# Fitting a minibinder to a mixed surface on phosphoglycerate mutase

This site on an alphaproteobacterial phosphoglycerate mutase posed a problem of mixed chemistry. Acidic and basic side chains lay among aromatic rings and glycine-containing loops, so a binder had to cover nonpolar surface while leaving charges and backbone groups with partners. All structures and outcomes described here were computed, and none came from an assay.

Target sequence: MRRVLFLRHGSHDRLGRILCGRMPGVSLSEAGRAEAHAVAGALARRFAGELAGETVRLLSSPQPRTRETAAPLAEALGVGAELAEELDEIAFGDWTGKAFSELDGDPAWTAWNTQRGAARPPGGESMAAVQARVAGLLGRLAAEEGPPVILVSHGDPIRAALLGVLGLPLDAYDRIVVAPASCSELELWPGGGRVVSINERLAG

Starting minibinder, 79 residues: SEIEEFLKKFEKKHKPYEPDAKEEKKLIEKLKKSKDSKEIRDLLYQLYALAQGSPGPSEELFKKILKKFSGKDVSLSFI

Predicted structure:
Amino acid sequence: MRRVLFLRHGSHDRLGRILCGRMPGVSLSEAGRAEAHAVAGALARRFAGELAGETVRLLSSPQPRTRETAAPLAEALGVGAELAEELDEIAFGDWTGKAFSELDGDPAWTAWNTQRGAARPPGGESMAAVQARVAGLLGRLAAEEGPPVILVSHGDPIRAALLGVLGLPLDAYDRIVVAPASCSELELWPGGGRVVSINERLAG
Amino acid sequence: SEIEEFLKKFEKKHKPYEPDAKEEKKLIEKLKKSKDSKEIRDLLYQLYALAQGSPGPSEELFKKILKKFSGKDVSLSFI
């Protein structure tokens, strides 16, 4: 059994305004940095009390906002952060950089938000493709013994992973909240897993 | 106003996540002063993004107020 914690990146400078996807240069906001420090402190206390000499692995999506979320955690835990492309945000294609207020009336945007399993962003990734790449990473982690792993990622990859473990269709994505800086815990084994918790916001 | 009614409901039930509290307060103050529909929608999206992980008001409260300023049903699950 492998213990895995998904951490969604903290709030960023474009949160609530623009559909960022893999847009370059999106960094944590002041609030996001405070969130990241609170999470780092809380997890450091948790693992310091439990792990007499054991360490934690820390993997991050390549985006600046996820790496910046991982950095205070890496420092507090005394580990390096490894990059994992499987954790990257969904590619939004033609929608990248559009304001949410501009997307509200687009029928394709409506289909994406109501039929997540069948729809996809024009020129982008399907949710199924995101789920497949994250499932590949989780499958490799489940196949080996080792310390707990923290995976710093984005809302849609985390939802895709949770839906997969729960055996739910992708259209159920909107039944799961994954807030900025939230933790969701899994226990994984070969061919399966369970969800231990979803959307925990840790006090600093 | 519509915003005053929304904020009454929001603030009554909402328990801020401490690292976000300063920024939430700034957003609420901007909402109280804004009269521009586009700015109000953007501020509401930003406020929801910070608040969604904390105990408090439902996504439906935000959808209702956003509909009044956009004229359309909106999704918040992408935030």

In the starting model, the binder loop carrying Tyr17, Pro19 and Asp20 lay against target Glu35 and Arg201. The binder's third helix crossed target Leu15 to Arg17, and its tail reached target Phe100 and Trp109. Each round mutated the best binder so far, the baseline, and was judged against it.

## The third helix and its flanking loops

In round 1, p.Lys38Ile + p.Ser70His scored below the baseline. Binder Lys38, in the third helix, had only grazed target Ser101, and binder Ser70, in the fourth, had no consistent partner. The variant could not be placed reliably on the target, and such sparse contacts did not explain why.

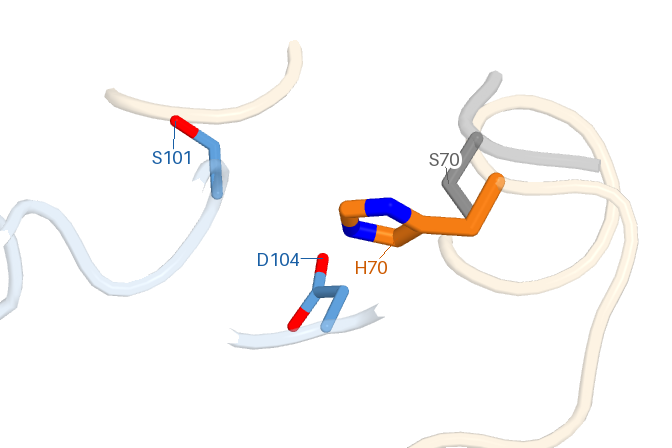
The p.Ser70His site near target Ser101 and Asp104, overlaid on the earlier pose, with the old side chain gray, the new one orange and target residues blue. Only one of the repeated predictions is pictured each time, with dashes for its possible hydrogen bonds; the discussion ignores those that don't recur across predictions.

Round 2, p.Tyr17Phe + p.Ala49Leu, gave a large predicted loss. Binder Tyr17 had rested against target Glu35, Arg201 and Leu202, hydrogen bonding to the Leu202 backbone, while binder Ala49 met target Leu15. No dependable pose remained. The missing hydroxyl or the bulkier leucine might have been responsible, but their effects could not be separated.

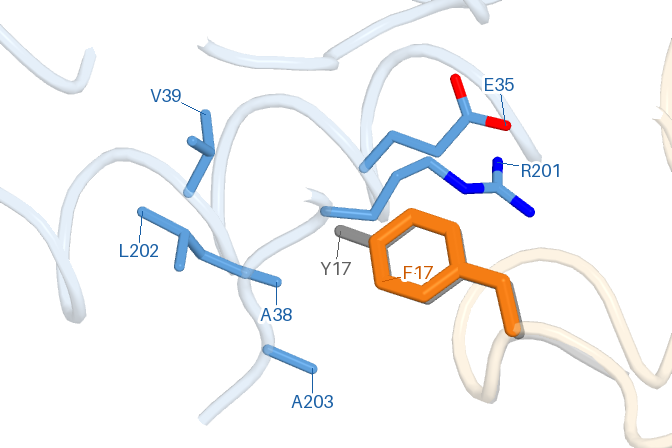
The p.Tyr17Phe site with target Glu35, Arg201 and Leu202.

Round 3, p.Tyr45Leu + p.Phe78Trp, scored level with the baseline and was not kept. At binder position 45, leucine gave up tyrosine's contact with target Phe100 and its hydrogen bond to target Asp104. In the tail, tryptophan still covered target Phe100 and Trp109 and also reached Gly16, while binder Lys72 formed a salt bridge to target Asp104. These changes may have offset one another.

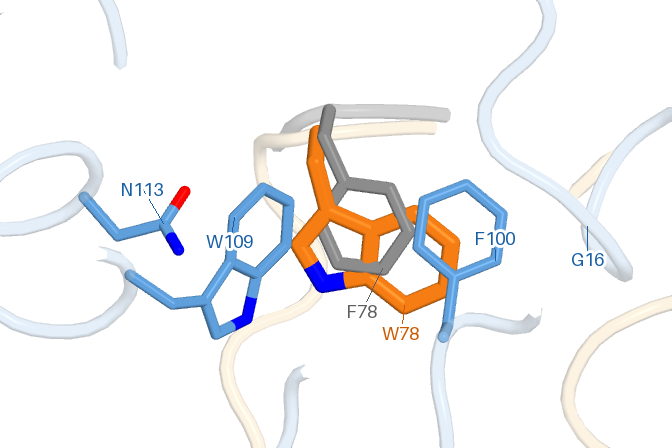
The p.Phe78Trp site among target Gly16, Phe100, Trp109 and Asn113.

In round 4, p.Lys38Leu + p.Val74Trp fell far below the baseline. Both original binder residues were peripheral, Lys38 brushing target Ser101 and Val74 brushing target Asp104. Greasier side chains might have suited this polar edge poorly, although there was no trustworthy pose in which to check.

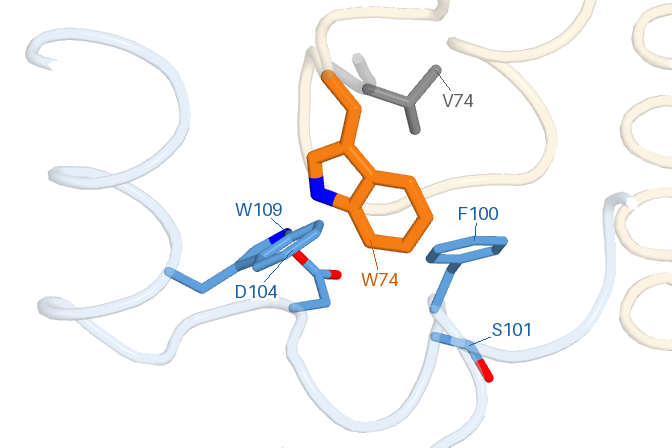
The p.Val74Trp site with target Phe100, Ser101, Asp104 and Trp109.

Round 5, p.Gln46Asp + p.Gln52Trp, also brought a large predicted loss. Binder Gln46 had lain against target Gly16 and Arg17, and binder Gln52 against target Ala179. The variant's placement was uncertain. Aspartate might have been too short to preserve the packing despite the nearby arginine, or the indole too large for its space.

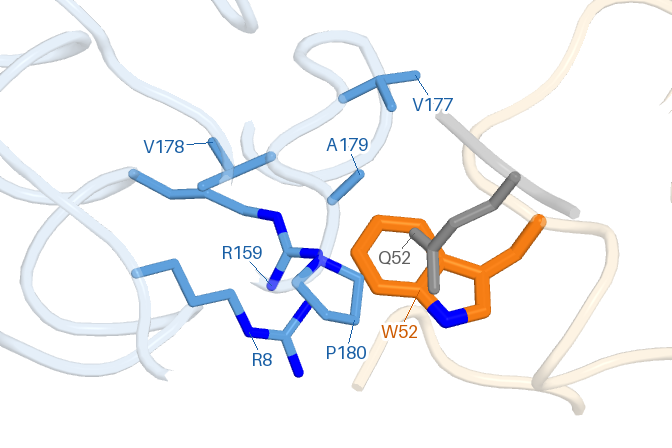
The p.Gln52Trp site near target Arg8, Arg159 and Val177 to Pro180.

Round 6, p.Glu23Gln + p.Leu50Val, made no appreciable difference and was set aside. In the binder's second helix, Gln23 touched target Ala31 more lightly than glutamate had. Binder Val50 kept a glancing contact with target Arg201 but lost those with Ser11 and Glu35. Neither original side chain appeared to contribute much.

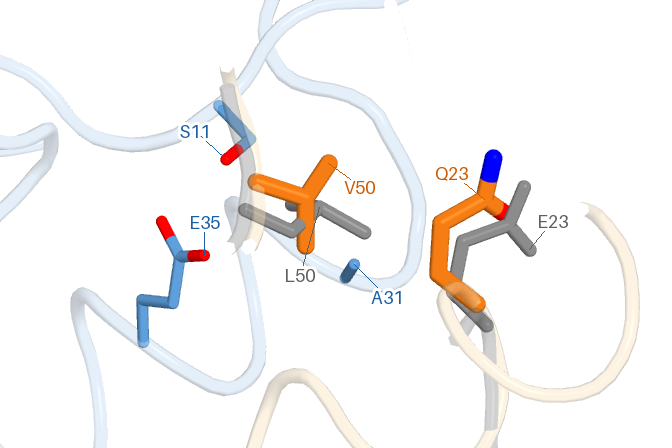
The p.Glu23Gln and p.Leu50Val sites with target Ser11, Ala31 and Glu35.

In round 7, p.Tyr17Phe + p.Tyr45Glu scored below the baseline. No reliable complex emerged. Glutamate put a negative charge where binder Tyr45 had hydrogen bonded to target Asp104, so repulsion was plausible. Binder Phe17 had now appeared in two losing pairs, which made it suspect without isolating its effect.

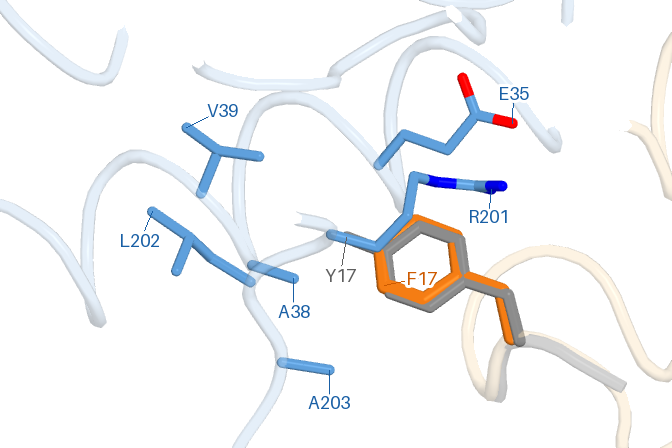
The p.Tyr17Phe site beside target Glu35, Ala38, Val39 and Arg201 to Ala203.

Round 8, p.Glu23Tyr + p.Tyr45Leu, roughly matched the baseline, which stayed in place. Binder Tyr23 spread over target Glu30 as well as Ala31. Binder Leu45 held on to target Gly16 but again lost Phe100 and Asp104, suggesting that the tyrosine's hydrogen bond was dispensable.

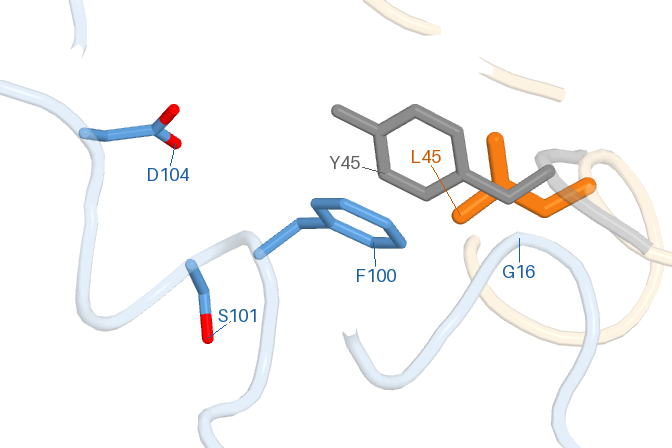
The p.Tyr45Leu site with target Gly16, Phe100, Ser101 and Asp104.

Round 9, p.Pro19Leu + p.Lys72Arg, produced neither a predicted gain nor a loss. Binder Leu19 retained target Glu35 but lost Ala34, and binder Arg72 sat against target Gly105 as lysine had. Keeping a long, positive side chain seemed sufficient in this pose, and some packing lost elsewhere carried no evident cost.

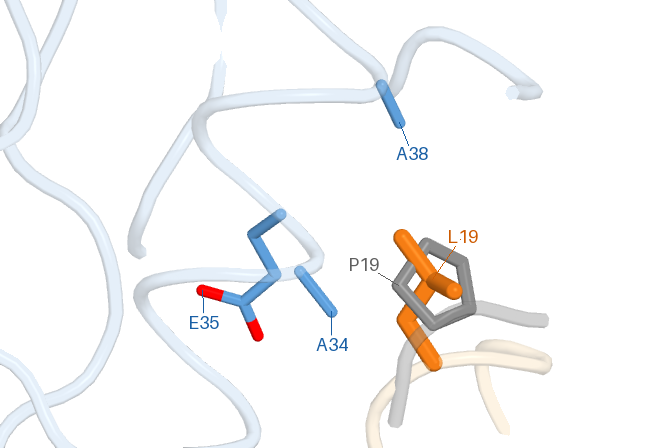
The p.Pro19Leu site against target Ala34, Glu35 and Ala38.

In round 10, p.Lys38Phe + p.Asp42Pro scored far below the baseline. Both binder residues had only skimmed target Ser101, with Asp42 also near target Gly16, and the variant had no credible pose. Proline lacks the amide hydrogen used in helical bonding and may have disturbed the third helix. However, every pair with a hydrophobic replacement for binder Lys38 had also lost.

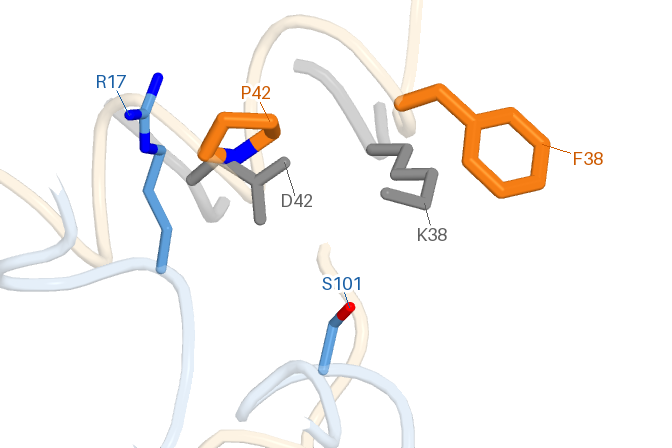
The p.Lys38Phe and p.Asp42Pro sites, overlaid on the earlier pose, near target Arg17 and Ser101.

Round 11, p.Pro19Leu + p.Ser54Lys, came out about even, leaving the starting design as the baseline. Binder Leu19 now kept target Ala34 instead of Glu35, and binder Lys54, like serine, hardly reached target Arg201. Binder Tyr17 lost its hydrogen bond to target Leu202, while binder Glu23 paired with target Arg17 and binder Lys38 and Arg41 bonded to target Ser101. The new polar contacts may have compensated.

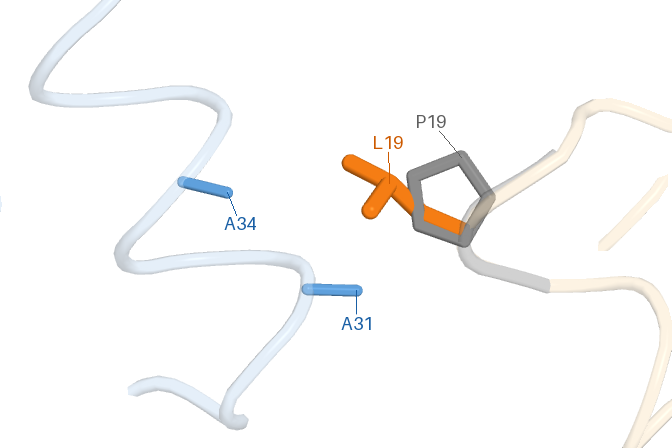
The p.Pro19Leu site near target Ala31 and Ala34, with the old binder overlaid on the new pose.

## The tail and the surface around target Phe100

Round 12, p.Gln52Pro + p.Phe78Pro, gave a large predicted gain and became the baseline. The pose shifted. Binder Pro78 lay against target Arg159, Tyr173 and Asp174, away from the Phe100 and Trp109 surface that phenylalanine had used. Binder Pro52 lost glutamine's contact with target Ala179 and found no stable replacement.

Elsewhere, binder Arg41 gained a salt bridge to target Asp104 and a hydrogen bond to the target Ser101 backbone, while binder Tyr17 released target Leu202. Proline restricts the backbone, so stiffer loops may have favored the new arrangement, but neither mutation could be credited alone.

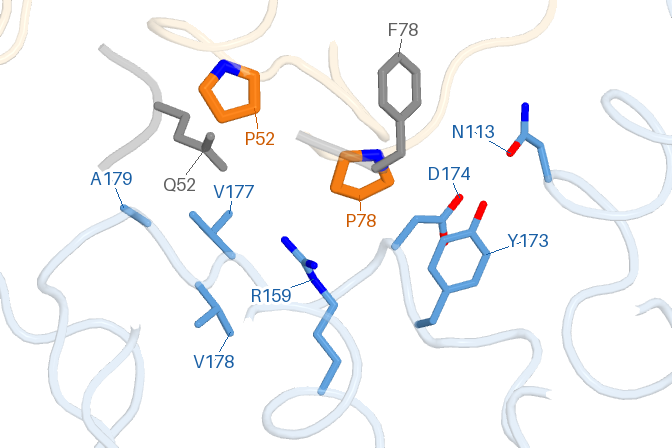
The p.Gln52Pro and p.Phe78Pro sites with target Arg159, Tyr173, Asp174 and Ala179.

In round 13, p.Asp42Gln + p.Lys72Arg scored far below this new baseline. In the shifted pose, binder Asp42 had hydrogen bonded to target Ser101, and binder Lys72 had lain against target Asp104 and Gly105. The variant could not be positioned with confidence. The earlier tolerance of binder Arg72 pointed toward Gln42 as the cause, although that evidence came from a different pose.

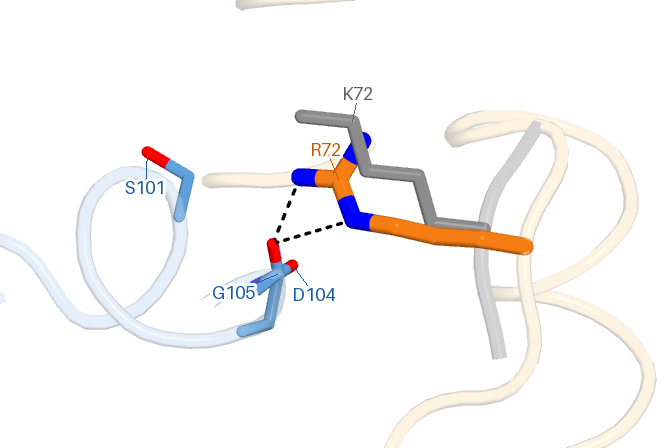
The p.Lys72Arg site beside target Ser101, Asp104 and Gly105.

Round 14, p.Tyr45Trp + p.Leu76Met, was another large predicted loss. Binder Tyr45 had fitted against target Phe100, Ser101 and Asp104, hydrogen bonding to the aspartate, whereas binder Leu76 only grazed target Asn113 and Tyr173. Crowding by tryptophan seemed the likelier cause, but no reliable model was available to confirm it.

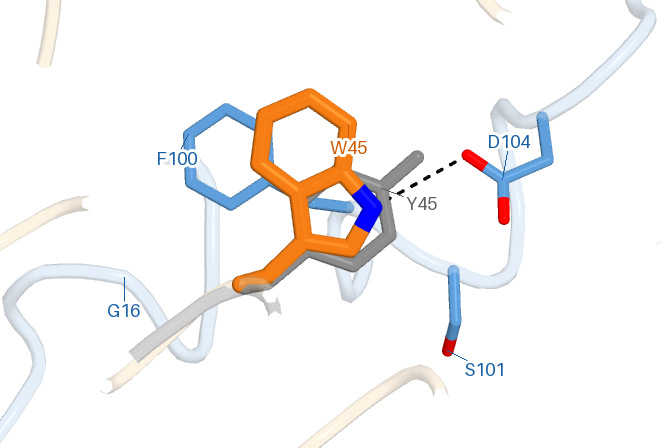
The p.Tyr45Trp site with target Gly16, Phe100, Ser101 and Asp104.

## The loops facing target Glu35 and Gly105

Round 15, p.Asp20Gln + p.Ala49Tyr, scored on a par with the baseline and was not carried forward. Binder Asp20 had sat near the like charge of target Glu35, and glutamine instead hydrogen bonded to that residue and to target Ser11. Binder Tyr49 reached target Gly16 and Phe100 in place of Leu15. Position 49 could evidently accept bulk in this pose, but the contacts did not explain why removing the repulsion brought no net gain.

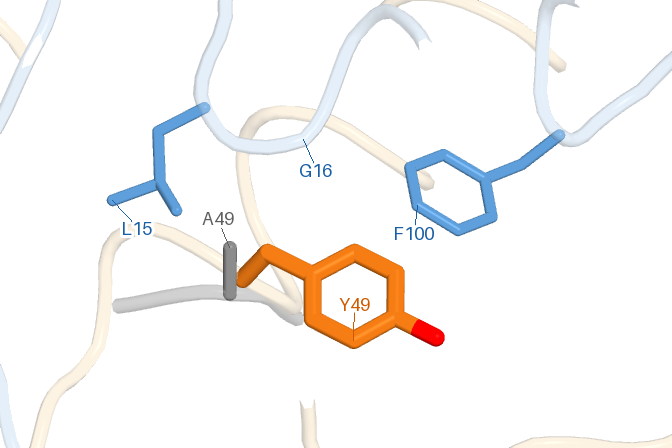
The p.Ala49Tyr site with target Leu15, Gly16 and Phe100.

In round 16, p.Asp20Arg + p.Ile79Gln scored above the baseline and replaced it. Binder Arg20 formed a salt bridge with target Glu35 and a hydrogen bond to the target Pro180 backbone, packing against both. At the binder's terminus, Gln79 kept the backbone hydrogen bond to target Arg8 and contact with Phe100, but left Leu15 and Gly16.

The pose shifted again. The backbones of binder Lys15 and Pro16 engaged target Arg201, and binder Tyr17 regained its bond to target Leu202, while binder Arg41 lost its polar links to target Ser101 and Asp104. Turning repulsion into attraction was a plausible source of the gain, though the charge reversal was never tested alone.

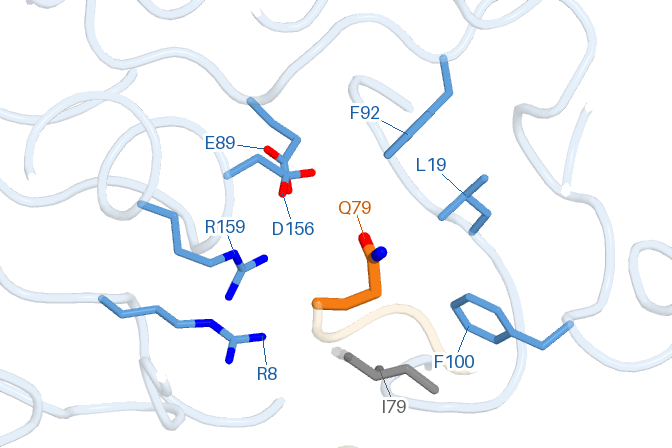
The p.Ile79Gln site among target Arg8, Phe100, Asp156 and Arg159.

Round 17, p.Glu59Asp + p.Asp73Glu, yielded a predicted gain and was kept. Binder position 59 had no persistent target contact before or after. Binder Glu73, unlike the aspartate, made a backbone-to-backbone hydrogen bond with target Gly105. Binder Arg41 recovered its salt bridge to target Asp104 and bonded to the target Phe100 backbone, while hydrogen bonds from binder Tyr45 and Lys72 to target Asp104, and from binder Gln79 to target Arg8, disappeared. Both mutations preserved charge, so the effect may have come indirectly through loop shape.

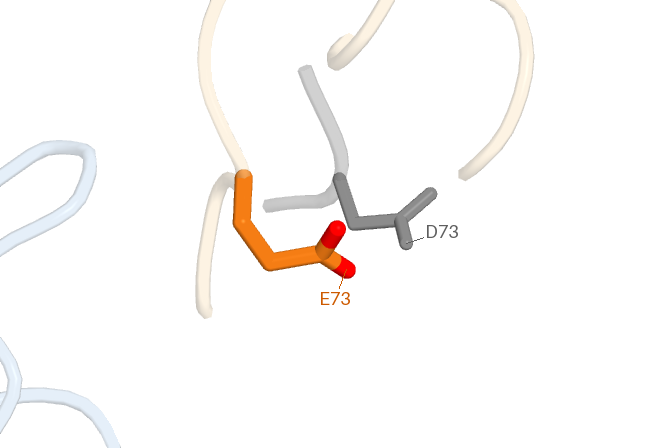
The p.Asp73Glu site, with no target residue close enough to be drawn.

## The interface as a whole

The design from round 17 was the best overall, scoring far above the start with a confidently predicted interface. It carried p.Asp20Arg + p.Gln52Pro + p.Glu59Asp + p.Asp73Glu + p.Phe78Pro + p.Ile79Gln.

Final sequence: SEIEEFLKKFEKKHKPYEPRAKEEKKLIEKLKKSKDSKEIRDLLYQLYALAPGSPGPSDELFKKILKKFSGKEVSLSPQ

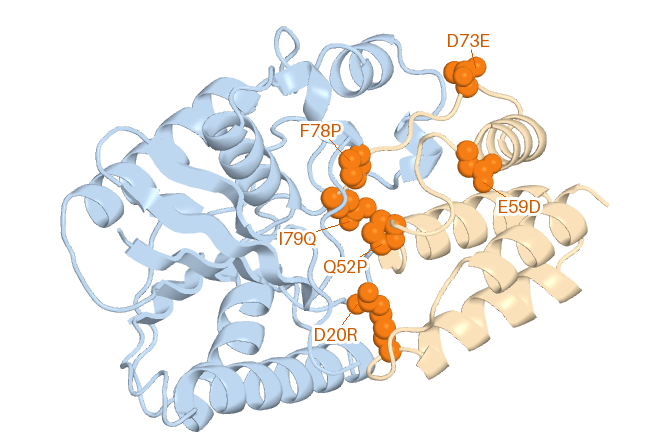
The final complex, with the target pale blue, the binder pale orange and side chains that differ from the start as orange spheres.

The predictions favored long, positive side chains opposite the target's acids, with binder Arg20 facing target Glu35 and binder Arg41 facing target Asp104. They also favored the pair of prolines at binder positions 52 and 78. In the final model, the first had settled against target Val177, Ala179 and Pro180, and the second against target Arg159 and Tyr173.

Backbone hydrogen bonding complemented these side chains, joining binder Lys15 and Pro16 to target Arg201, binder Glu73 to target Gly105, and binder Gln79 to target Gly155. The preferred binder kept Tyr17 beside target Arg201 and Leu202, and Gln46 over target Gly16 and Arg17. Binder position 45 appeared to suit an uncharged residue no larger than tyrosine, with leucine tolerated in the original pose.

Because mutations always came in pairs, the warnings were less certain. The predictions disfavored binders carrying a hydrophobic residue at 38, proline or glutamine at 42, glutamate or tryptophan at 45, or phenylalanine at 17, as well as the pairs that brought aspartate to 46 or tryptophan to the loops at 52 and 74.